A tryptophan on a helix of this Drosophilinae lysozyme lay at the heart of the site, with a leucine-bearing loop to one side. An 84-residue minibinder covered both. All structures and binding effects described here came from computation rather than experiment.

Target: MFRLLVNLASLWLLLNCISSYEVANKPVTEDCLDCLCETMSGCNSSAICVNGACGIFRITWGYWVQAGQLTLSKDTALSDDAFTNCVNDPYCAANTVQNYMYKHGQDCNNDEVIDCLDFGALHKLGNLKCRDELPYIFQKVFQRCLKAKQRQAEETVTKLIEETST

Starting binder: MENLSKEEEERLEAVMGLVVEAVYSPNKREFLEKAKEKAESPSEIRELAEKLLRLYRRNGTEEAPGEPPGVEETLEEIIKEFEQ

A model of the two together, with the target as the first chain:
Amino acid sequence: MFRLLVNLASLWLLLNCISSYEVANKPVTEDCLDCLCETMSGCNSSAICVNGACGIFRITWGYWVQAGQLTLSKDTALSDDAFTNCVNDPYCAANTVQNYMYKHGQDCNNDEVIDCLDFGALHKLGNLKCRDELPYIFQKVFQRCLKAKQRQAEETVTKLIEETST
Amino acid sequence: MENLSKEEEERLEAVMGLVVEAVYSPNKREFLEKAKEKAESPSEIRELAEKLLRLYRRNGTEEAPGEPPGVEETLEEIIKEFEQ
């Protein structure tokens, strides 16, 4: 439920365009989301909170609040359990990531592009410290996942070319 | 907040969103003035800030990534400002 996004003041209307934008324009690709959850939790669908981080993306309350407090339809942003219910649901959690990256997207590695490498840094380090050095293990797992996704995409294109050539 | 109409819920959620922006944005004053325009009373803003503070204390970690400094202090300042 995104009622908060529908009834916005003038500046909140700009952020409500985030929800409309999120539907029509999601800055984080499916492959990038997959690698975020793989690196954060192994995409473990067991919906639990550990040390204040919840779900397959290990989302914290502050992250969720800044992302616009998305909720399941049974909740409102005013419900006490709205946070945990949303971020432990993979769909609501993924949309929370999309909103966070739309709001805070920035060039974290100074390559003049805002892409999945930046979204990884934003997700792991937060918007204030995303230019800091990524922990080695996170960086290694995340980049390995992205390279595997690229190989899968190339294999799909190769197979399609072979099929249409015959 | 029980038995709220859909329109009352939407208004209250909008006020809460403005309080959130006041906490996380450098434009704290602007967002609080907008919240006052939409709120039915100063106590409504105070109660929403108190709820946000309770949830922050319940759900947060001391070193959560992406947390700006001073969230708890800012919420406490808002609560004190709207104690009327």

The binder's helix 3 gathered around target Trp61, while helix 1 lay against target Val65 and Leu78. Each step edited the baseline, the best design up to that point. Edited residues are always the binder's, and their contact partners the target's.

## Step 1: Gly17→Leu + Lys51→Arg + Leu52→Ser

In helix 3, Lys51 held the Leu78 backbone and paired with Asp80, and Leu52 rested on Trp61. Gly17, in helix 1, had no stable partner.

The variant ranked far lower. Arg51 kept its partners and Ser52 still met Trp61, but Leu17 only grazed Val65 and Gln69, and the binder shifted. A small polar serine may have covered the indole poorly, or the added leucine may have unseated helix 1.

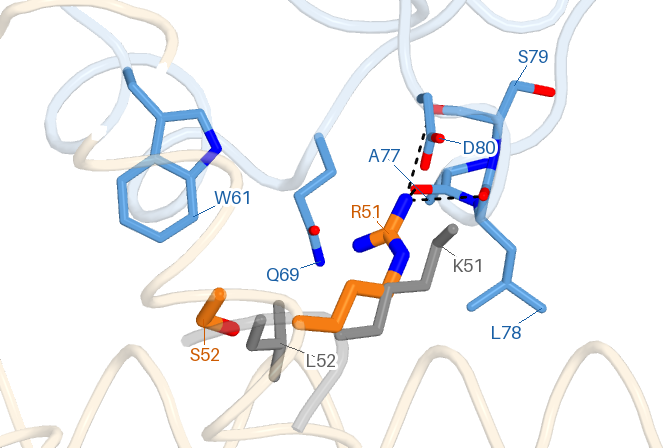
Lys51→Arg + Leu52→Ser near target Trp61, Leu78 and Asp80, with old side chains gray, new ones orange and target residues blue. These views use one predicted model apiece and draw its polar contacts as dashes; the text follows the consensus of the predictions, so the two can differ.

## Step 2: Lys6→Met + Glu10→Asp + Leu55→Val

Leu55, in helix 3, lay against Trp61 and Asp80; the two helix 1 residues made no lasting contact.

Predicted binding was much weaker. Val55 reached only Trp61, and the others remained free. Shorter reach may have mattered, as may the lower helix propensities of valine and aspartate.

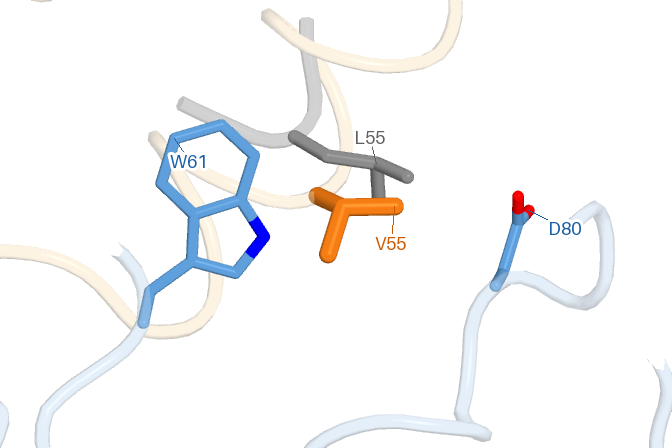
Leu55→Val beside target Trp61 and Asp80.

## Step 3: Glu13→Ile + Asn59→His + Gly66→Asp

Glu13, in helix 1, touched Ala77 and Leu78 and hydrogen-bonded to the Ala77 backbone. Asn59, in helix 3, met Trp61 and Phe83, while loop residue Gly66 skimmed Gln66 and Leu125 through Asn127.

This design ranked higher and became the baseline. Ile13 gave up the hydrogen bond but kept the packing, His59 retained both aromatic partners, and Asp66 brushed Gly126 and Asn127. Isoleucine plausibly suited the nonpolar patch, and histidine the rings, though no edit was tested alone.

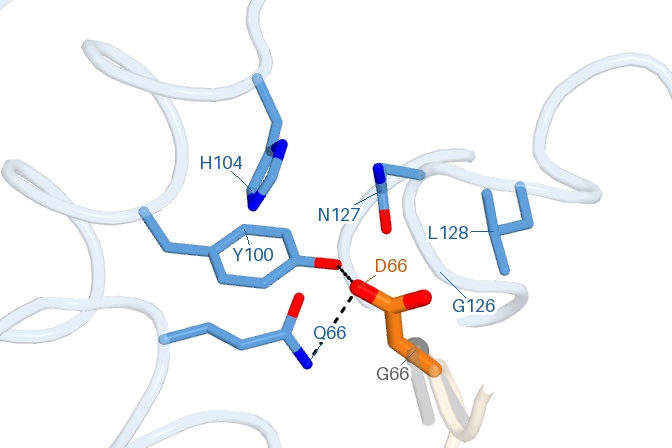
Gly66→Asp near target Gln66, Gly126 and Asn127.

## Step 4: Leu55→Ile + Tyr56→Leu

Both helix 3 residues pressed against Trp61.

The pair ranked far lower. Each replacement still touched the tryptophan, but binder Thr61 lost target Gly52 and Thr60. Hydrophobicity alone was apparently insufficient; branching or the missing ring probably changed the fit.

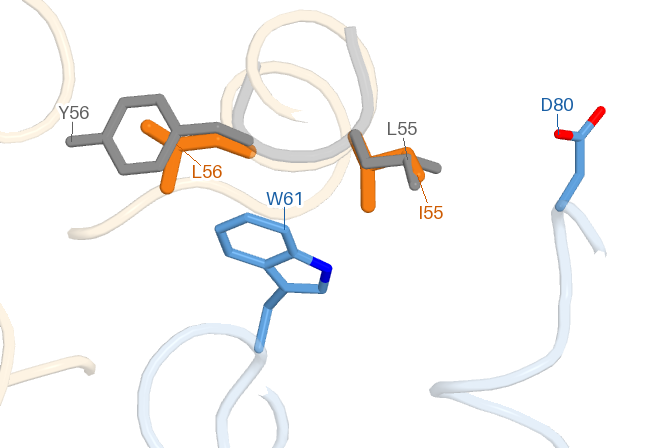
Leu55→Ile + Tyr56→Leu with target Trp61 and Asp80.

## Step 5: Met16→Tyr + His59→Met + Ala64→Phe

Met16, in helix 1, covered Ala77 and Leu78, His59 met Trp61 and Phe83, and loop residue Ala64 sat on Thr60.

The result was predicted to bind much more weakly. Met59 added Thr84 and Phe64 added Trp61, yet helix 1 lost its hold on target Thr76. Tyr16 kept its partners, but the extra bulk may have displaced neighbouring contacts.

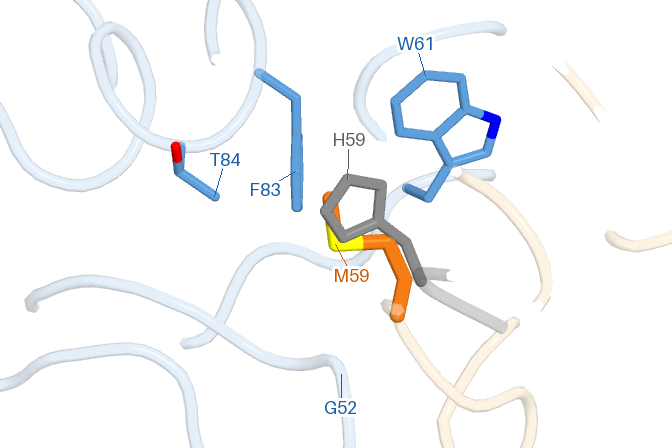
His59→Met among target Trp61, Phe83 and Thr84.

## Step 6: Leu48→Val + Leu75→Phe

Leu48, in helix 3, grazed Leu78, while Leu75, in helix 4, had no regular partner.

The design ranked higher, and both edits were carried forward. Val48 drew clear of the target, Phe75 reached Trp61, and binder Met16 gained target Gln69. The new ring probably helped enclose the indole, although the valine may also have contributed.

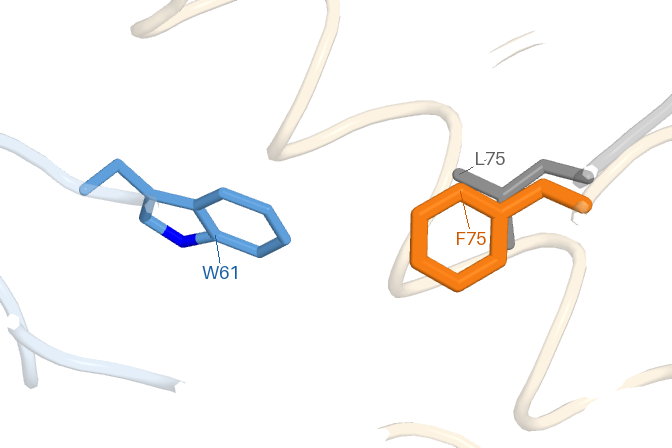
Leu75→Phe beside target Trp61.

## Step 7: Glu21→Thr + Tyr24→His + Glu63→Lys

On helix 1, Glu21 formed a salt bridge with Lys103, and Tyr24 lay over Val65 and Gln66. Loop residue Glu63 lightly touched Asn51.

This combination ranked far lower. It could not be placed reliably on the target, so no new contacts could explain the result.

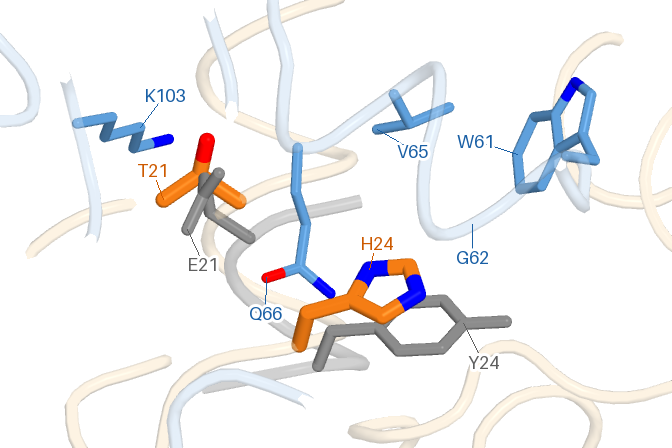
Glu21→Thr + Tyr24→His with target Val65, Gln66 and Lys103.

## Step 8: Leu4→Phe + Tyr56→Val + Arg58→Trp

Tyr56 leaned on Trp61. Leu4, near the amino terminus, only brushed Leu78, as binder Arg58 did Asp80 and Asp81.

Binding was predicted to be far weaker. Neither new aromatic found a partner, while Val56 stayed on Trp61. Likely costs were the smaller surface against the indole and the loss of positive charge near the aspartates.

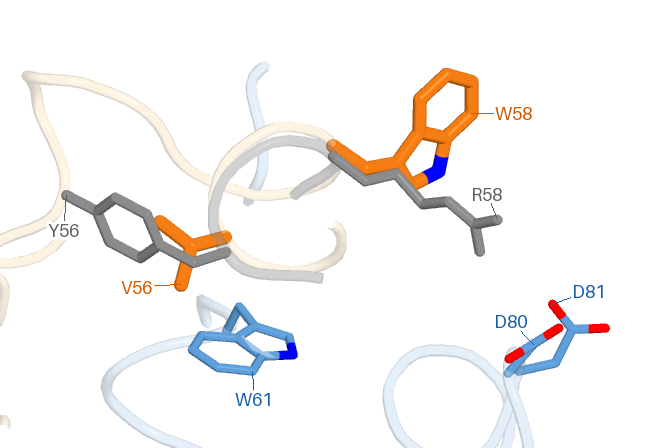
Tyr56→Val + Arg58→Trp near target Trp61, Asp80 and Asp81.

## Step 9: Glu21→Met + Arg58→Phe + Thr61→Lys

Loop residue Thr61 hydrogen-bonded to the Asn51 backbone and fitted against Gly52 and Thr60. Glu21 paired with Lys103, and binder Arg58 bordered Asp80 and Asp81.

The variant ranked far below the baseline. Lys61 and Met21 kept only glancing contacts, and Phe58 had none that lasted. Giving up both a hydrogen bond and a salt bridge probably contributed.

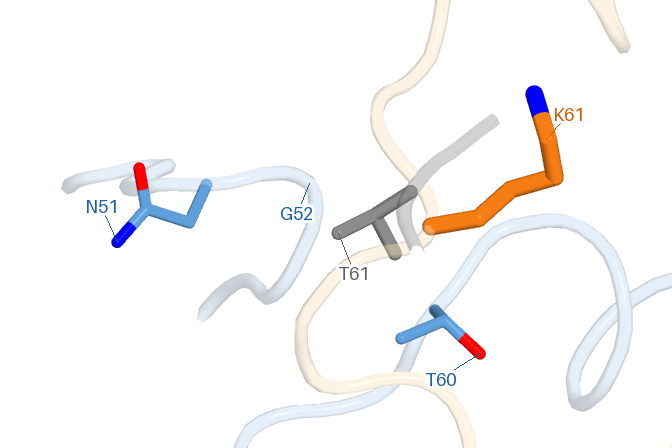
Thr61→Lys beside target Asn51, Gly52 and Thr60.

## Step 10: Leu52→Met + Arg54→Ser

Leu52 touched Trp61; Arg54, also in helix 3, had no persistent contact in this baseline.

The design was predicted to bind much more weakly. Met52 stayed on Trp61 and helix 3 gained polar contacts with target Asp80 and Asp81, but binder Ile13 left target Ala77 and Leu78. The gains apparently could not replace that packing.

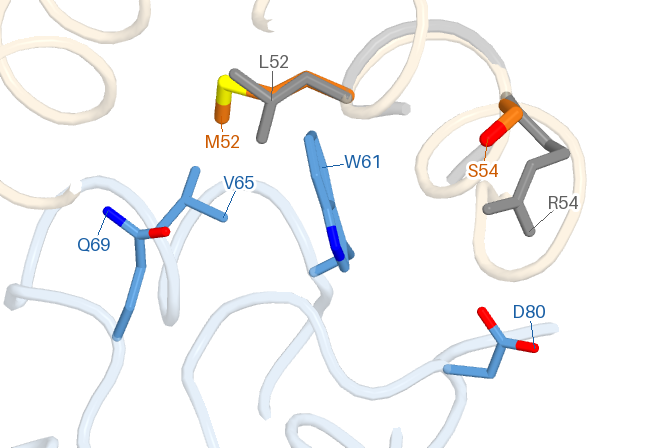
Leu52→Met + Arg54→Ser with target Trp61, Val65 and Asp80.

## Step 11: Met16→Thr + Pro68→Val

Met16 spanned Gln69, Ala77 and Leu78, and loop residue Pro68 rested on Leu128.

These edits ranked lower. Both replacements made only faint contact, and binder Leu12 and Ile13 lost target Leu78, which met binder Leu52 and Leu55 instead. Threonine was probably too short to fill methionine's place.

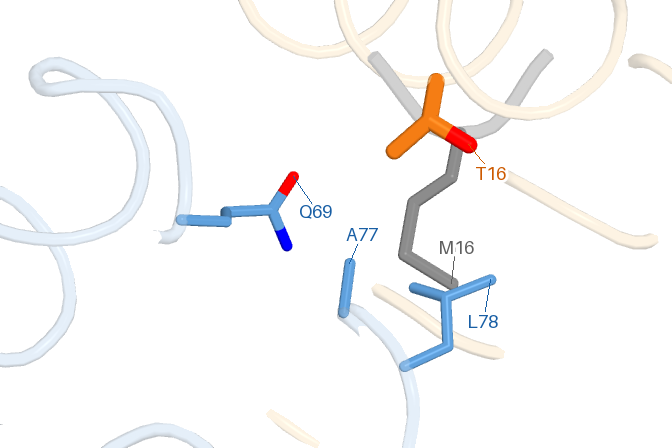
Met16→Thr near target Gln69, Ala77 and Leu78.

## Step 12: Ser25→Gly + Arg29→Glu

Neither Ser25, in the loop after helix 1, nor Arg29, in helix 2, engaged the target.

Predicted to bind more tightly, this design became the baseline. The new residues also stayed off the target, so contacts did not explain the gain. An easier turn or a change in overall charge might have helped.

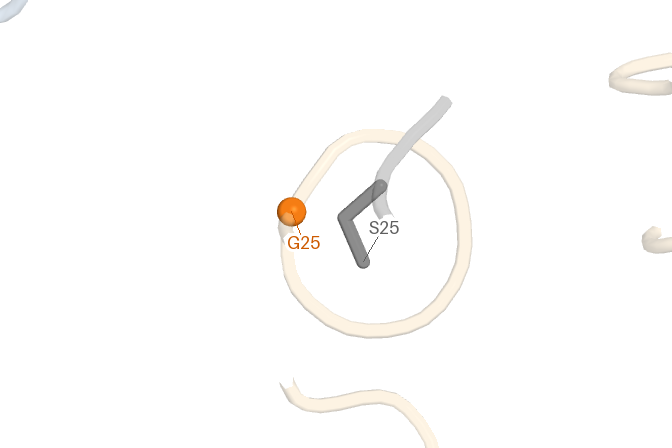
Ser25→Gly, with no target residue near enough to be drawn.

## Step 13: Glu21→Met + Pro65→Asp

Glu21 paired with Lys103, while loop residue Pro65 skimmed Thr60, Tyr63 and His123 through Gly126.

The ranking was essentially unchanged, and the baseline stood. Met21 lost the salt bridge, but in a shifted pose Asp65 formed one with Lys124 and made a backbone hydrogen bond to Lys129. Gains and losses may have cancelled.

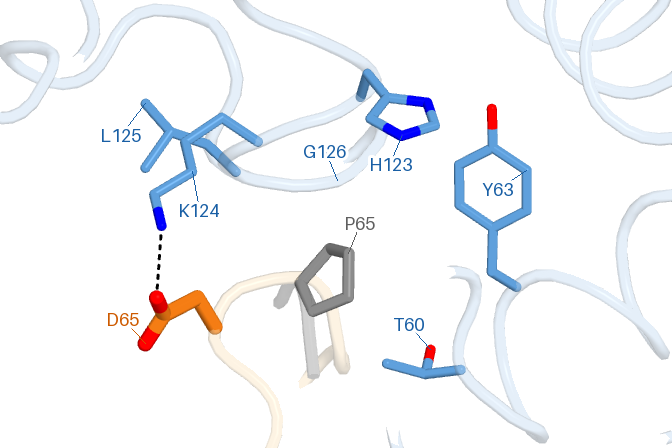
Pro65→Asp near target Thr60, Tyr63 and Lys124.

## Step 14: Leu4→Trp + Met16→Arg + Asp66→Glu

Leu4 grazed Leu78, and Met16 covered Gln69, Ala77 and Leu78. Asp66 now shared a backbone-to-backbone hydrogen bond with Leu125 and touched Lys129.

The trio ranked far lower. Trp4 settled on Leu78, but Arg16 left it, hydrogen-bonding to Gln69 and the Ala77 backbone. Glu66 moved to Thr60, Tyr63 and Gly126. The new bonds seemingly did not repay the lost methionine packing and backbone link.

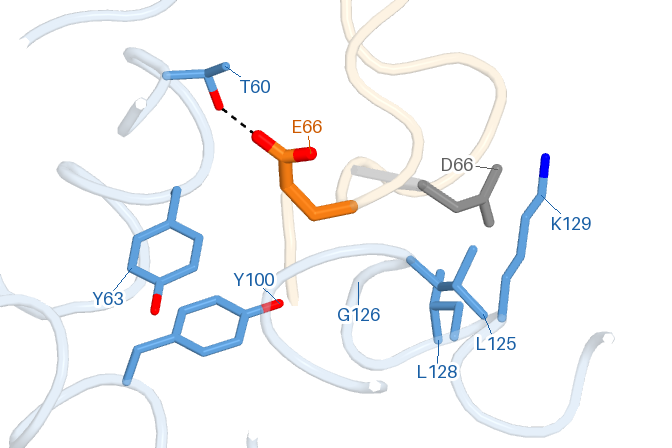
Asp66→Glu among target Thr60, Tyr63, Leu125 and Gly126.

## Step 15: Tyr56→Asp + Asp66→Glu

Tyr56 lay against Trp61, and Asp66 held Leu125 and Lys129.

Predicted binding was weaker. This time Glu66 preserved the aspartate's contacts, and Asp56 still touched Trp61, but binder Glu63 lost its salt bridge to target Arg58. Placing a carboxylate against the indole plausibly carried a desolvation cost.

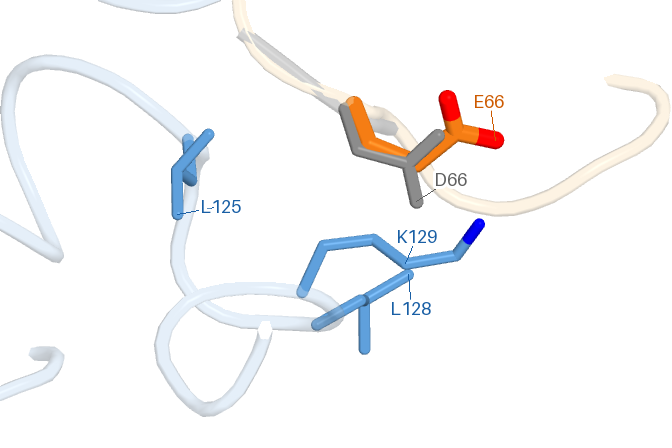
Asp66→Glu beside target Leu125, Leu128 and Lys129.

## Step 16: Glu9→Asp + Glu67→Gln

Glu9, in helix 1, rested on Thr76; loop residue Glu67 brushed Gly62, Gln66 and Leu128.

The design ranked far lower. Neither replacement held a contact, the binder shifted, and its Ile13 lost target Ala77 and Leu78. Glutamate's length at position 9 may have helped seat helix 1, though the charge lost at 67 could also have mattered.

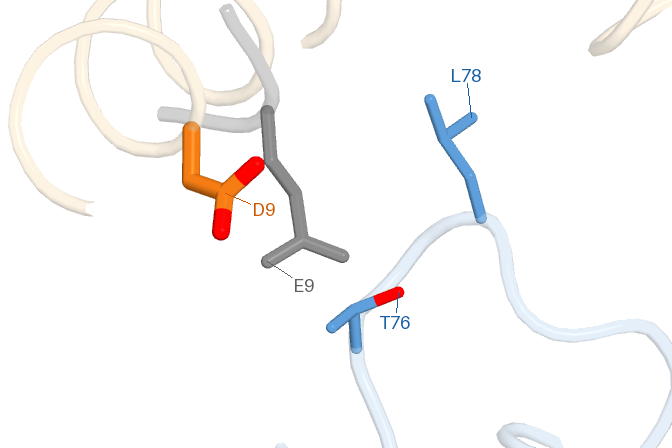
Glu9→Asp near target Thr76 and Leu78.

## The resulting design

The best design came from step 12 and ranked far higher than the start, with a confidently predicted interface. It carried Glu13→Ile + Ser25→Gly + Arg29→Glu + Leu48→Val + Asn59→His + Gly66→Asp + Leu75→Phe.

Final binder: MENLSKEEEERLIAVMGLVVEAVYGPNKEEFLEKAKEKAESPSEIREVAEKLLRLYRRHGTEEAPDEPPGVEETFEEIIKEFEQ

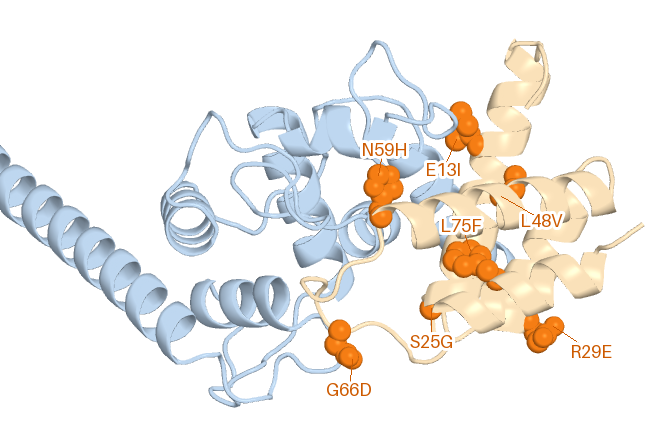
The whole complex, with the target pale blue, the binder pale orange and side chains that differ from the start as orange spheres.

## What this target wanted

Because edits came in groups, preferences at single positions remained inferences. The predictions favored enclosing target Trp61 with leucines at binder positions 52 and 55 and rings at 56, 59 and 75. They also favored nonpolar cover for target Ala77 and Leu78 from binder Leu12, Ile13 and Met16, with binder Val20 and Tyr24 over target Val65.

Around these patches, the favored binder set Glu9 against target Thr76 and hydrogen-bonded to the target backbone through Lys51, Thr61 and the main chain of Asp66. Its Lys51, Glu63 and Glu21 paired with target Asp80, Arg58 and Lys103, respectively, although the last bridge appeared exchangeable for contacts elsewhere.

The predictions disfavored designs that shrank or reshaped the side chains at 52, 55 and 56, replaced Met16, or loosened helix 1 from the Leu78 loop, even when new salt bridges or hydrogen bonds formed in return.